Side-chain swaps in a minibinder against CheW

The site on CheW, a purine-binding chemotaxis protein from a Gammaproteobacteria bacterium, poses a mixed chemical problem. Nonpolar side chains from strands and loops lie next to polar side chains and exposed backbone, so a partner has to cover greasy surface while accommodating groups that normally hydrogen-bond to water. The partner here is a helical minibinder of 73 residues. Every structure is a prediction, and every effect on binding is read from the computed interface, with nothing measured.

Target sequence: MGREWVGVALRMAGDLYLVAREETREVLGVPASTTRVPGARSWIKGLANVRGQLLPIIDLRHFLGSGVTPVTRNTRVVVVNHREIPAGLLVDEVLGFRRFAESEFSGDAPPTVARCERYLAGAFRRGEEQWPVLSLRQVLESPAFTEAAA

Starting binder: SSEEIAKQVIEYYTELFEYIKNSKNLSKEQKKEYYSKFLEAFIKYLGRFGGNPEFKKLFQEAFEELEELEKEQ

In silico complex, binder last:
Amino acid sequence: MGREWVGVALRMAGDLYLVAREETREVLGVPASTTRVPGARSWIKGLANVRGQLLPIIDLRHFLGSGVTPVTRNTRVVVVNHREIPAGLLVDEVLGFRRFAESEFSGDAPPTVARCERYLAGAFRRGEEQWPVLSLRQVLESPAFTEAAA
Amino acid sequence: SSEEIAKQVIEYYTELFEYIKNSKNLSKEQKKEYYSKFLEAFIKYLGRFGGNPEFKKLFQEAFEELEELEKEQ
Repeated sequence: MGREWVGVALRMAGDLYLVAREETREVLGVPASTTRVPGARSWIKGLANVRGQLLPIIDLRHFLGSGVTPVTRNTRVVVVNHREIPAGLLVDEVLGFRRFAESEFSGDAPPTVARCERYLAGAFRRGEEQWPVLSLRQVLESPAFTEAAA
Repeated sequence: SSEEIAKQVIEYYTELFEYIKNSKNLSKEQKKEYYSKFLEAFIKYLGRFGGNPEFKKLFQEAFEELEELEKEQ
């Protein structure tokens, strides 16, 4: 078969999203403590010290305008694999890997995906099912993220 | 250049860090307040200099100082 695409499936506000495997470094549980940053945007939950590295904890769905992520036993932090910007993204759930043929990819975003269309790289389609692909690079490098983080 | 700007920002905060750390005139609460401003600066510059090793080291040190001060109470 042709080239295979692998992504991490995550849940935000009830919906599933895919993130390219190479954009994730690891998945962690919610840190036991974080240090709040006065004056930072509300979607910056704070800073955690993860094995000697400062990691900003970002509520991804809050950043996207889809409410505040509750902390439950399913809540996880996705550590982004980005050369320039350290970030851990708080998400409702991480559901593991999903695999698709690259031929199943479309650059068109699903019209029903709320409030994050500008960060979608596209979607994988299989029959009537659509699996939106969120670009973490586009999130972290966007003016909304970089200029509003302070 | 972007490297020159990063160097200037890092030098400024390095000097401020040394002042705060070595000050005998600042109370514990004042030091906590100043170190909290370092966290604000870290977020402010994250998208521009977050990958710079000197930037990361300086702000990690400030964060650890704040953590130590908070543990004493």

At the start, binder helix 2 lays L39, F42, I43 and L46 across a surface that includes target V37, I44, L47, L54, P56 and I85. In the following loop, binder G51 forms a backbone hydrogen bond with target E84. From helix 3, binder Q60 bonds to the backbone of target L54, and binder F63 covers target T35, L47, N49 and L54. Each candidate is made from, and compared with, the best design so far, called the reference.

Candidate 1. S36E+L46F is predicted to bind better than the start. Both swaps are in helix 2, where position 36 has no steady target contact before or after. Binder F46 keeps the leucine's contacts with target P56, I85 and P86 and also reaches F145. Binder G50 gains a backbone hydrogen bond to target E84, while binder K44 loses its packing against target A150. The larger ring plausibly fills this nonpolar patch better, though neither swap is tested alone. Both carry forward in the new reference.

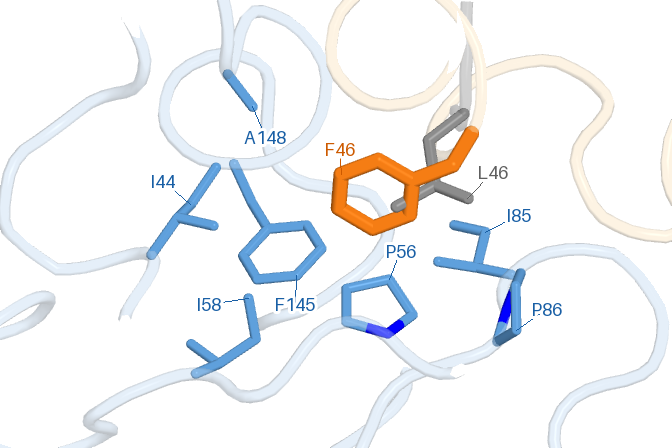
L46F near target P56, I85, P86 and F145, with the old side chain gray, the new one orange and target residues blue. Dashes in these pictures mark polar contacts in a single prediction; some don't hold up in repeat predictions, and the text doesn't count them.

Candidate 2. With K44P+G51K, predicted binding is far weaker. In the reference, binder K44 only grazes target A149, and binder G51 bonds to the backbone of target E84. The candidate yields no reliable bound arrangement. Proline may disrupt helix 2, and lysine may resist a loop shape that glycine allows, but the pair leaves these effects unseparated.

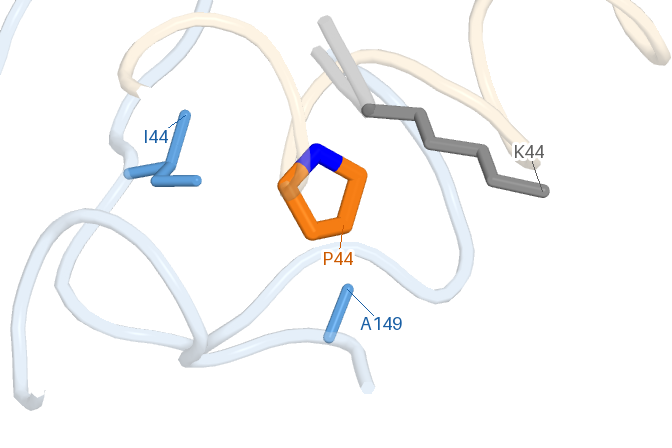
Binder swap K44P, with target I44 and A149.

Candidate 3. Q60K leaves predicted binding about the same. In helix 3, the glutamine hydrogen-bonds to target N49 and the L54 backbone and lies against G52, Q53 and L54. Lysine retains only the contact with target G52. The contacts do not explain why so much can be lost at no evident cost. The reference keeps Q60.

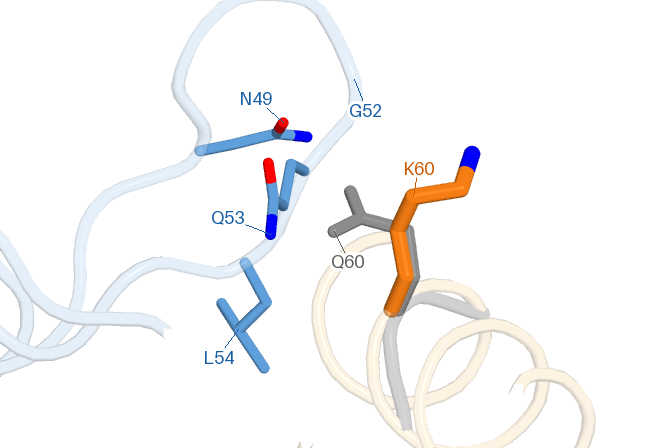
Binder swap Q60K beside target N49, G52, Q53 and L54.

Candidate 4. The L39I variant is expected to be a weaker binder. Either side chain reaches from helix 2 to target V37 and L47, and binder F46 even adds a contact with target A148, so the contacts alone do not account for the result. Isoleucine branches closer to the backbone and may fit the same space less comfortably.

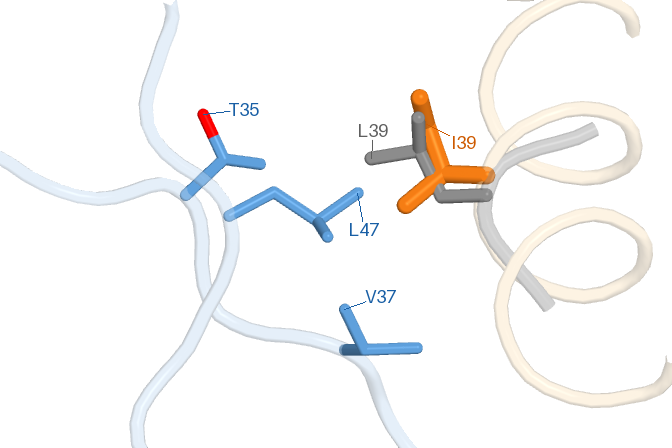
Binder swap L39I, with target T35, V37 and L47.

Candidate 5. L39E is predicted to bind far worse. The leucine sits against target V37 and L47, whereas the glutamate variant cannot be placed on the target with confidence. Burying a carboxylate between those hydrocarbon side chains is probably costly. Together with L39I, this suggests that both shape and nonpolar character matter here.

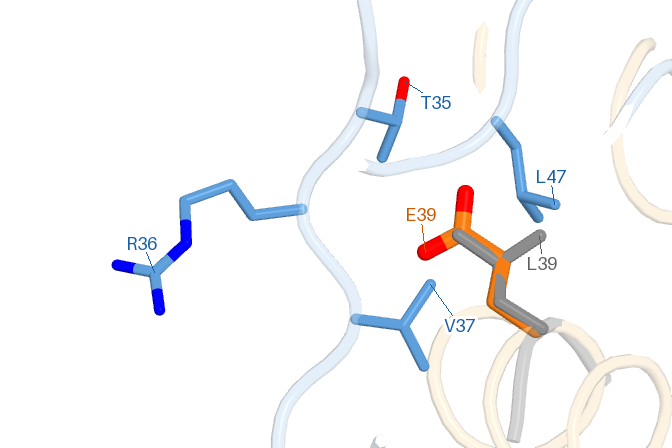
Binder swap L39E near target T35, R36, V37 and L47.

Candidate 6. Predicted binding is much weaker with F42W. Binder F42, in helix 2, rests on target L47, L54 and P56, and no dependable complex emerges with tryptophan. Since the side chain remains aromatic, its extra bulk or different outline is the likely difficulty.

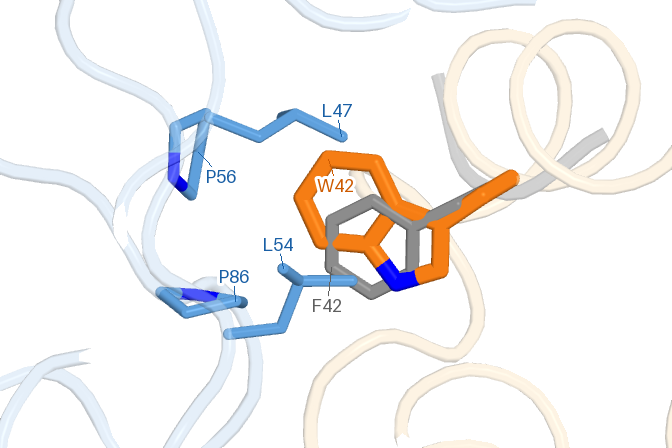
Binder swap F42W among target L47, L54, P56 and P86.

Candidate 7. G51K+Q60K is expected to be a far weaker binder. Its placement is too uncertain to show what becomes of the loop's backbone bond to target E84, or of the helix 3 bonds to target N49 and L54. Q60K alone is about neutral, which points to G51K, a swap shared with candidate 2. The loop may need glycine's freedom to present its backbone to the target.

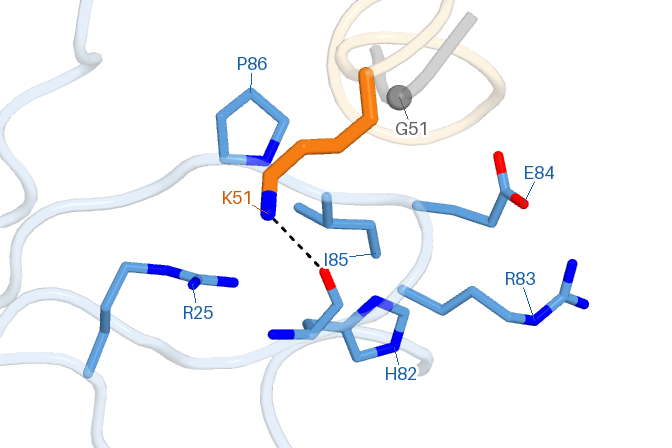
Binder swap G51K beside target R83, E84, I85 and P86.

Candidate 8. With F63V, the design is predicted to bind worse. The helix 3 phenylalanine spans target T35, N49 and L54, while valine reaches only T35 and L54. Binder L39 also loses target L47, binder G50 its bond to target E84, and binder Q60 its contact with target Q53. New contacts from binder E40 and I43 to target G39 and A40, respectively, do not compensate. The large ring may help seat the whole interface.

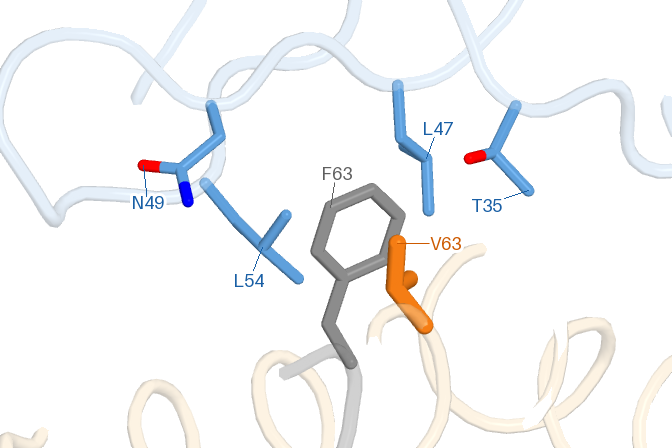
Binder swap F63V, with target T35, L47, N49 and L54.

Candidate 9. Q60R is predicted to bind about as well as the reference. Arginine gives up the glutamine's hydrogen bonds to target N49 and L54, stays against target G52 and bonds to its backbone. As with lysine, a long polar side chain seems to be accommodated without advantage, so the swap is not kept.

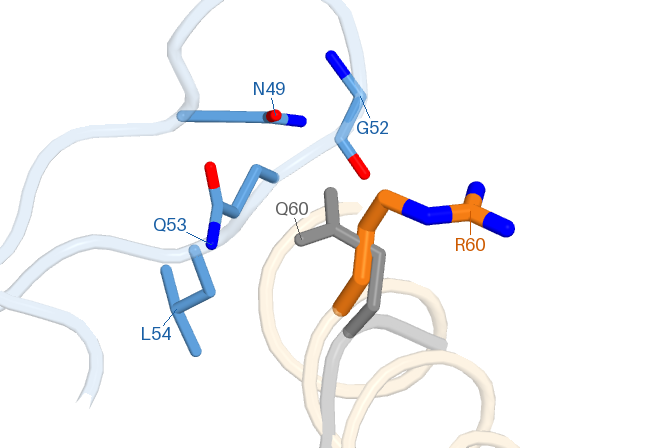
Binder swap Q60R near target N49, G52, Q53 and L54.

Candidate 10. Predicted binding is stronger with E40L. The helix 2 glutamate only brushes target V37 and P38, but leucine settles against target V37, G39 and A40. Binder Q60 loses its contact with target G52. That stretch of target loop around V37 offers no charged partner among these residues and probably suits a hydrocarbon side chain better. E40L joins the reference.

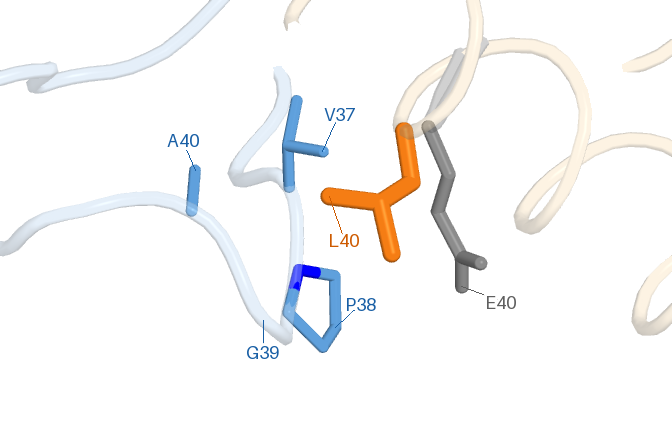
Binder swap E40L beside target V37, P38, G39 and A40.

Candidate 11. K44E is expected to make a weaker binder. This helix 2 position is peripheral in both forms, with lysine skimming target A150 and glutamate skimming target A149. Its binder neighbour I43, however, loses contact with target A149. The charge reversal may be unfavorable near the end of the modelled target chain, although no salt bridge is seen to break.

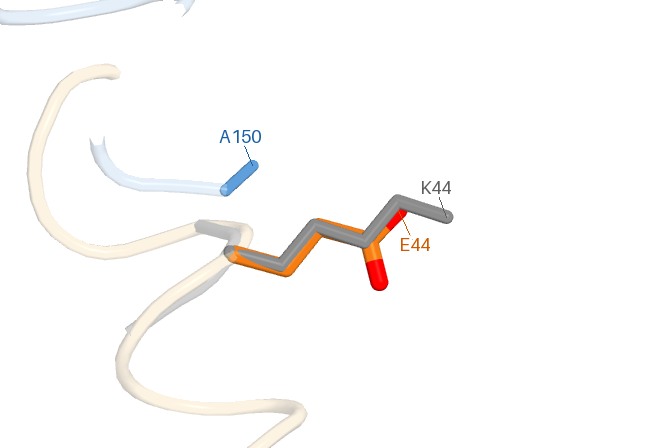
Binder swap K44E, with target A150.

Candidate 12. I43L+E67N is predicted to bind worse. In helix 2, leucine keeps target V37 and I44 but trades target A40 and A149 for P56. In helix 3, position 67 shifts from a faint contact with target N49 to one with T35. Binder F63 gains target L47, and binder Q60 loses its hydrogen bond to target N49. Altered packing at position 43 is a plausible cause, but either swap could contribute.

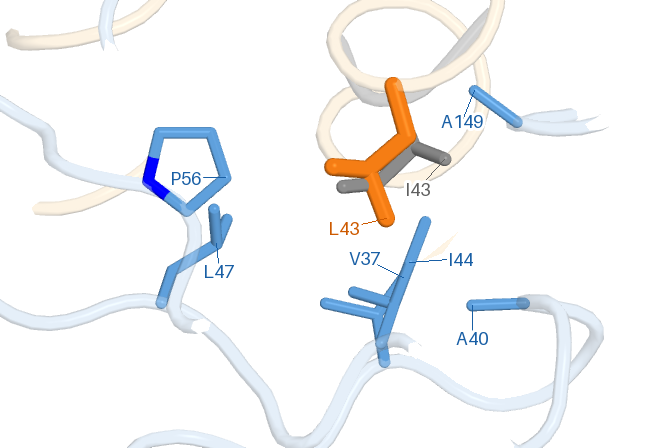
Binder swap I43L among target V37, A40, I44, P56 and A149.

Candidate 13. For G47L, predicted binding is weaker. The helix 2 glycine hardly meets target I85 and T146, while leucine lies against target I85, F145, T146 and A149. Meanwhile, binder F46 loses target F145. The added side chain may compete with the ring for the same patch, so a new contact need not be a net gain.

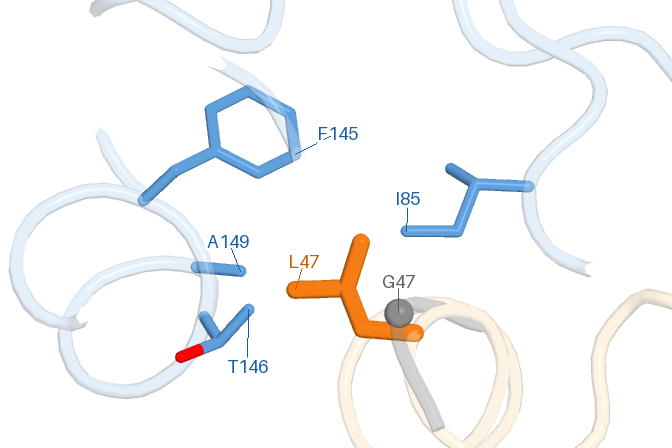
Binder swap G47L near target I85, F145, T146 and A149.

Candidate 14. The L40A variant is expected to be a weaker binder. The leucine's coverage of target V37, G39 and A40 shrinks to a glancing contact with V37, and binder I43 loses target A149. Since both alanine and glutamate fall short of leucine, its benefit probably comes from nonpolar reach and not merely from removing a charge.

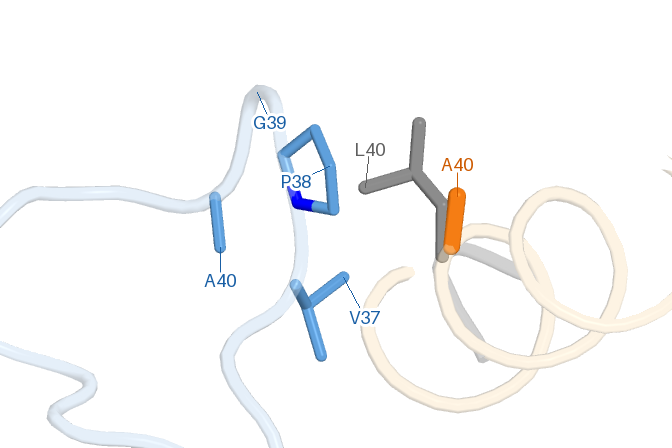
Binder swap L40A, with target V37, P38, G39 and A40.

Candidate 15. F59Y+Q60N is predicted to bind much worse. In helix 3 of the reference, F59 lightly touches target L54, while binder Q60 meets target Q53 and bonds to target N49 and the L54 backbone. The candidate has no trustworthy docked structure. An added hydroxyl or a shorter amide could be responsible. Position 60 tolerates lysine and arginine, but that does not settle the case for asparagine.

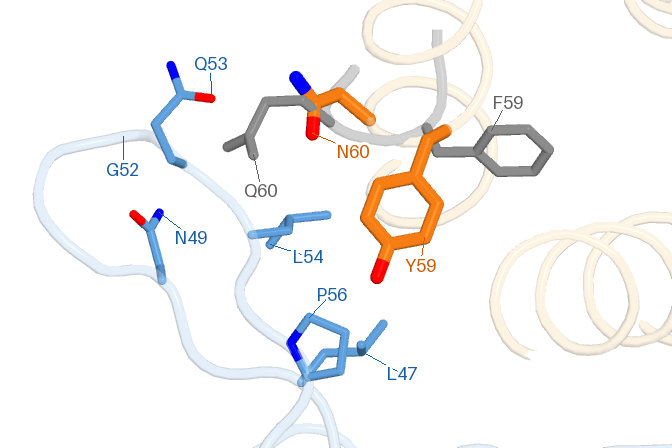
Binder swaps F59Y+Q60N beside target N49, G52, Q53 and L54.

Candidate 16. With L39T+F42E, predicted binding is far weaker. The original helix 2 pair covers target V37, L47, L54 and P56, and the variant finds no convincing position on the target. A small polar group and a charge are likely poor replacements over this greasy surface, though their separate shares are unknown.

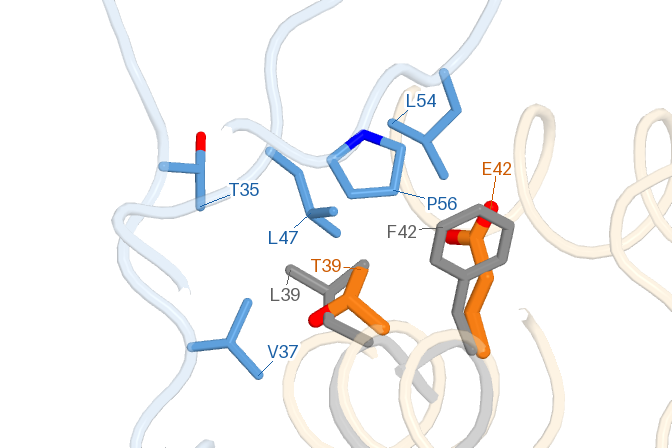
Binder swaps L39T+F42E, overlaid on the reference pose, with target V37, L47, L54 and P56.

Candidate 17. F42G+I43L is expected to be a much weaker binder. In the reference, binder F42 covers target L47, L54 and P56, and binder I43 meets target V37, A40, I44 and A149. The new complex is too uncertain to read. Glycine removes the ring and may loosen helix 2, but I43L, also present in candidate 12, cannot be cleared.

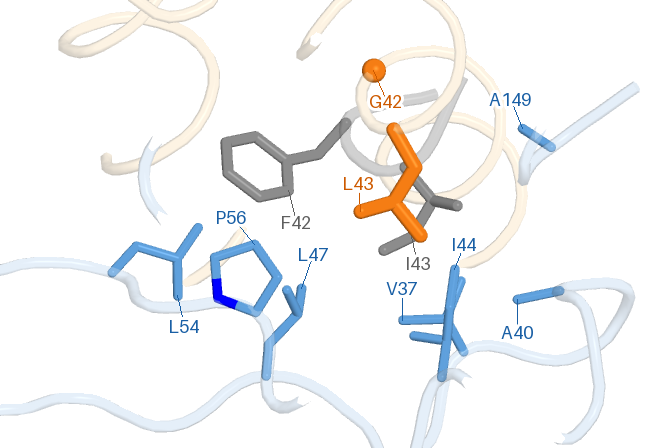
Binder swaps F42G+I43L among target V37, I44, L47, L54 and P56.

Candidate 18. G50R is predicted to bind far worse. The loop glycine makes a backbone hydrogen bond with target E84, and with arginine no well-defined binding mode appears. Although arginine could in principle pair with that glutamate, the loop probably depends more on glycine's small size or flexibility.

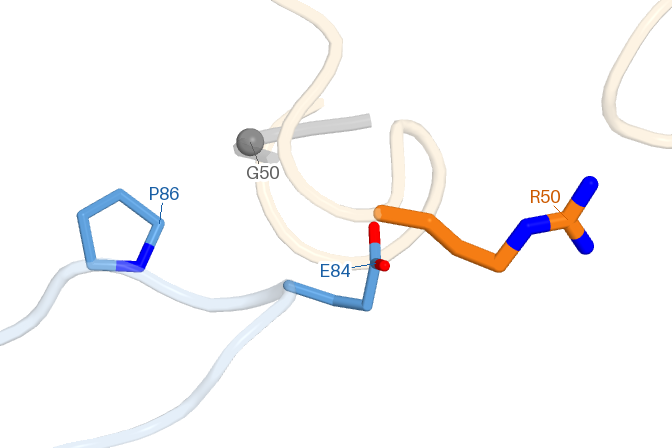
Binder swap G50R, overlaid on the reference pose, with target E84 and P86.

Candidate 19. With K56N, the design is expected to be a stronger binder. The helix 3 lysine has no persistent target contact, whereas asparagine touches target L54 and hydrogen-bonds to its backbone. Binder Q60 gives up that backbone, bonds to the backbone of target G52 and nestles against target N49. Binder E36 gains target P38, while binder F42 and F46 lose target P56 and P86, respectively. The short amide seems well sized for the strand's exposed backbone. The swap is kept.

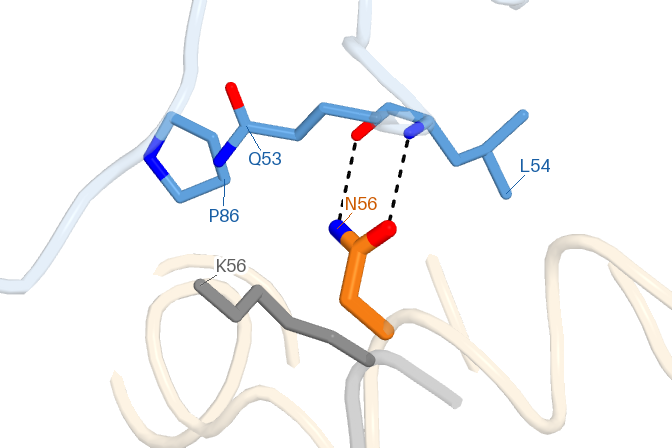
Binder swap K56N near target Q53, L54 and P86.

The best design overall is candidate 19, which carries S36E+E40L+L46F+K56N. Its modelled interface is confident, and its predicted binding is far stronger than that of the start.

Final binder: SSEEIAKQVIEYYTELFEYIKNSKNLSKEQKKEYYEKFLLAFIKYFGRFGGNPEFNKLFQEAFEELEELEKEQ

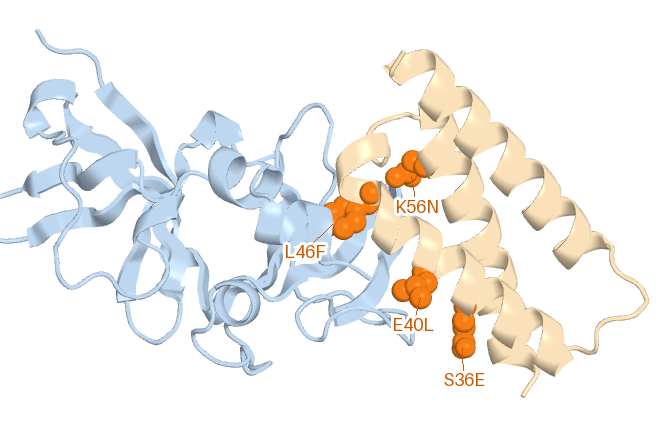
The whole final complex, with the target pale blue, the binder pale orange and side chains that differ from the start as orange spheres.

The predictions favor a closely fitted nonpolar face on binder helix 2. That means leucine at 39 for target V37 and L47, leucine at 40 for target V37, G39 and A40, and phenylalanine at 42 for target L47 and L54. Isoleucine at 43 and phenylalanine at 46 extend this face toward target I44, I85 and F145, although their evidence comes only from paired swaps. On helix 3, the predictions favor a broad ring at 63 and asparagine at 56 for the target L54 backbone, while position 60 accepts glutamine, lysine or arginine, at least before N56 is present. The binder loop facing target E84 does best with glycine at 50 and probably at 51.

The same predictions argue against charge within the binder's nonpolar face, shortened side chains at 40 or 63, tryptophan at 42, leucine in place of glycine at 47, and glutamate at 44. Even exchanging leucine for isoleucine at 39 weakens predicted binding, so shape deserves as much attention as hydrophobicity.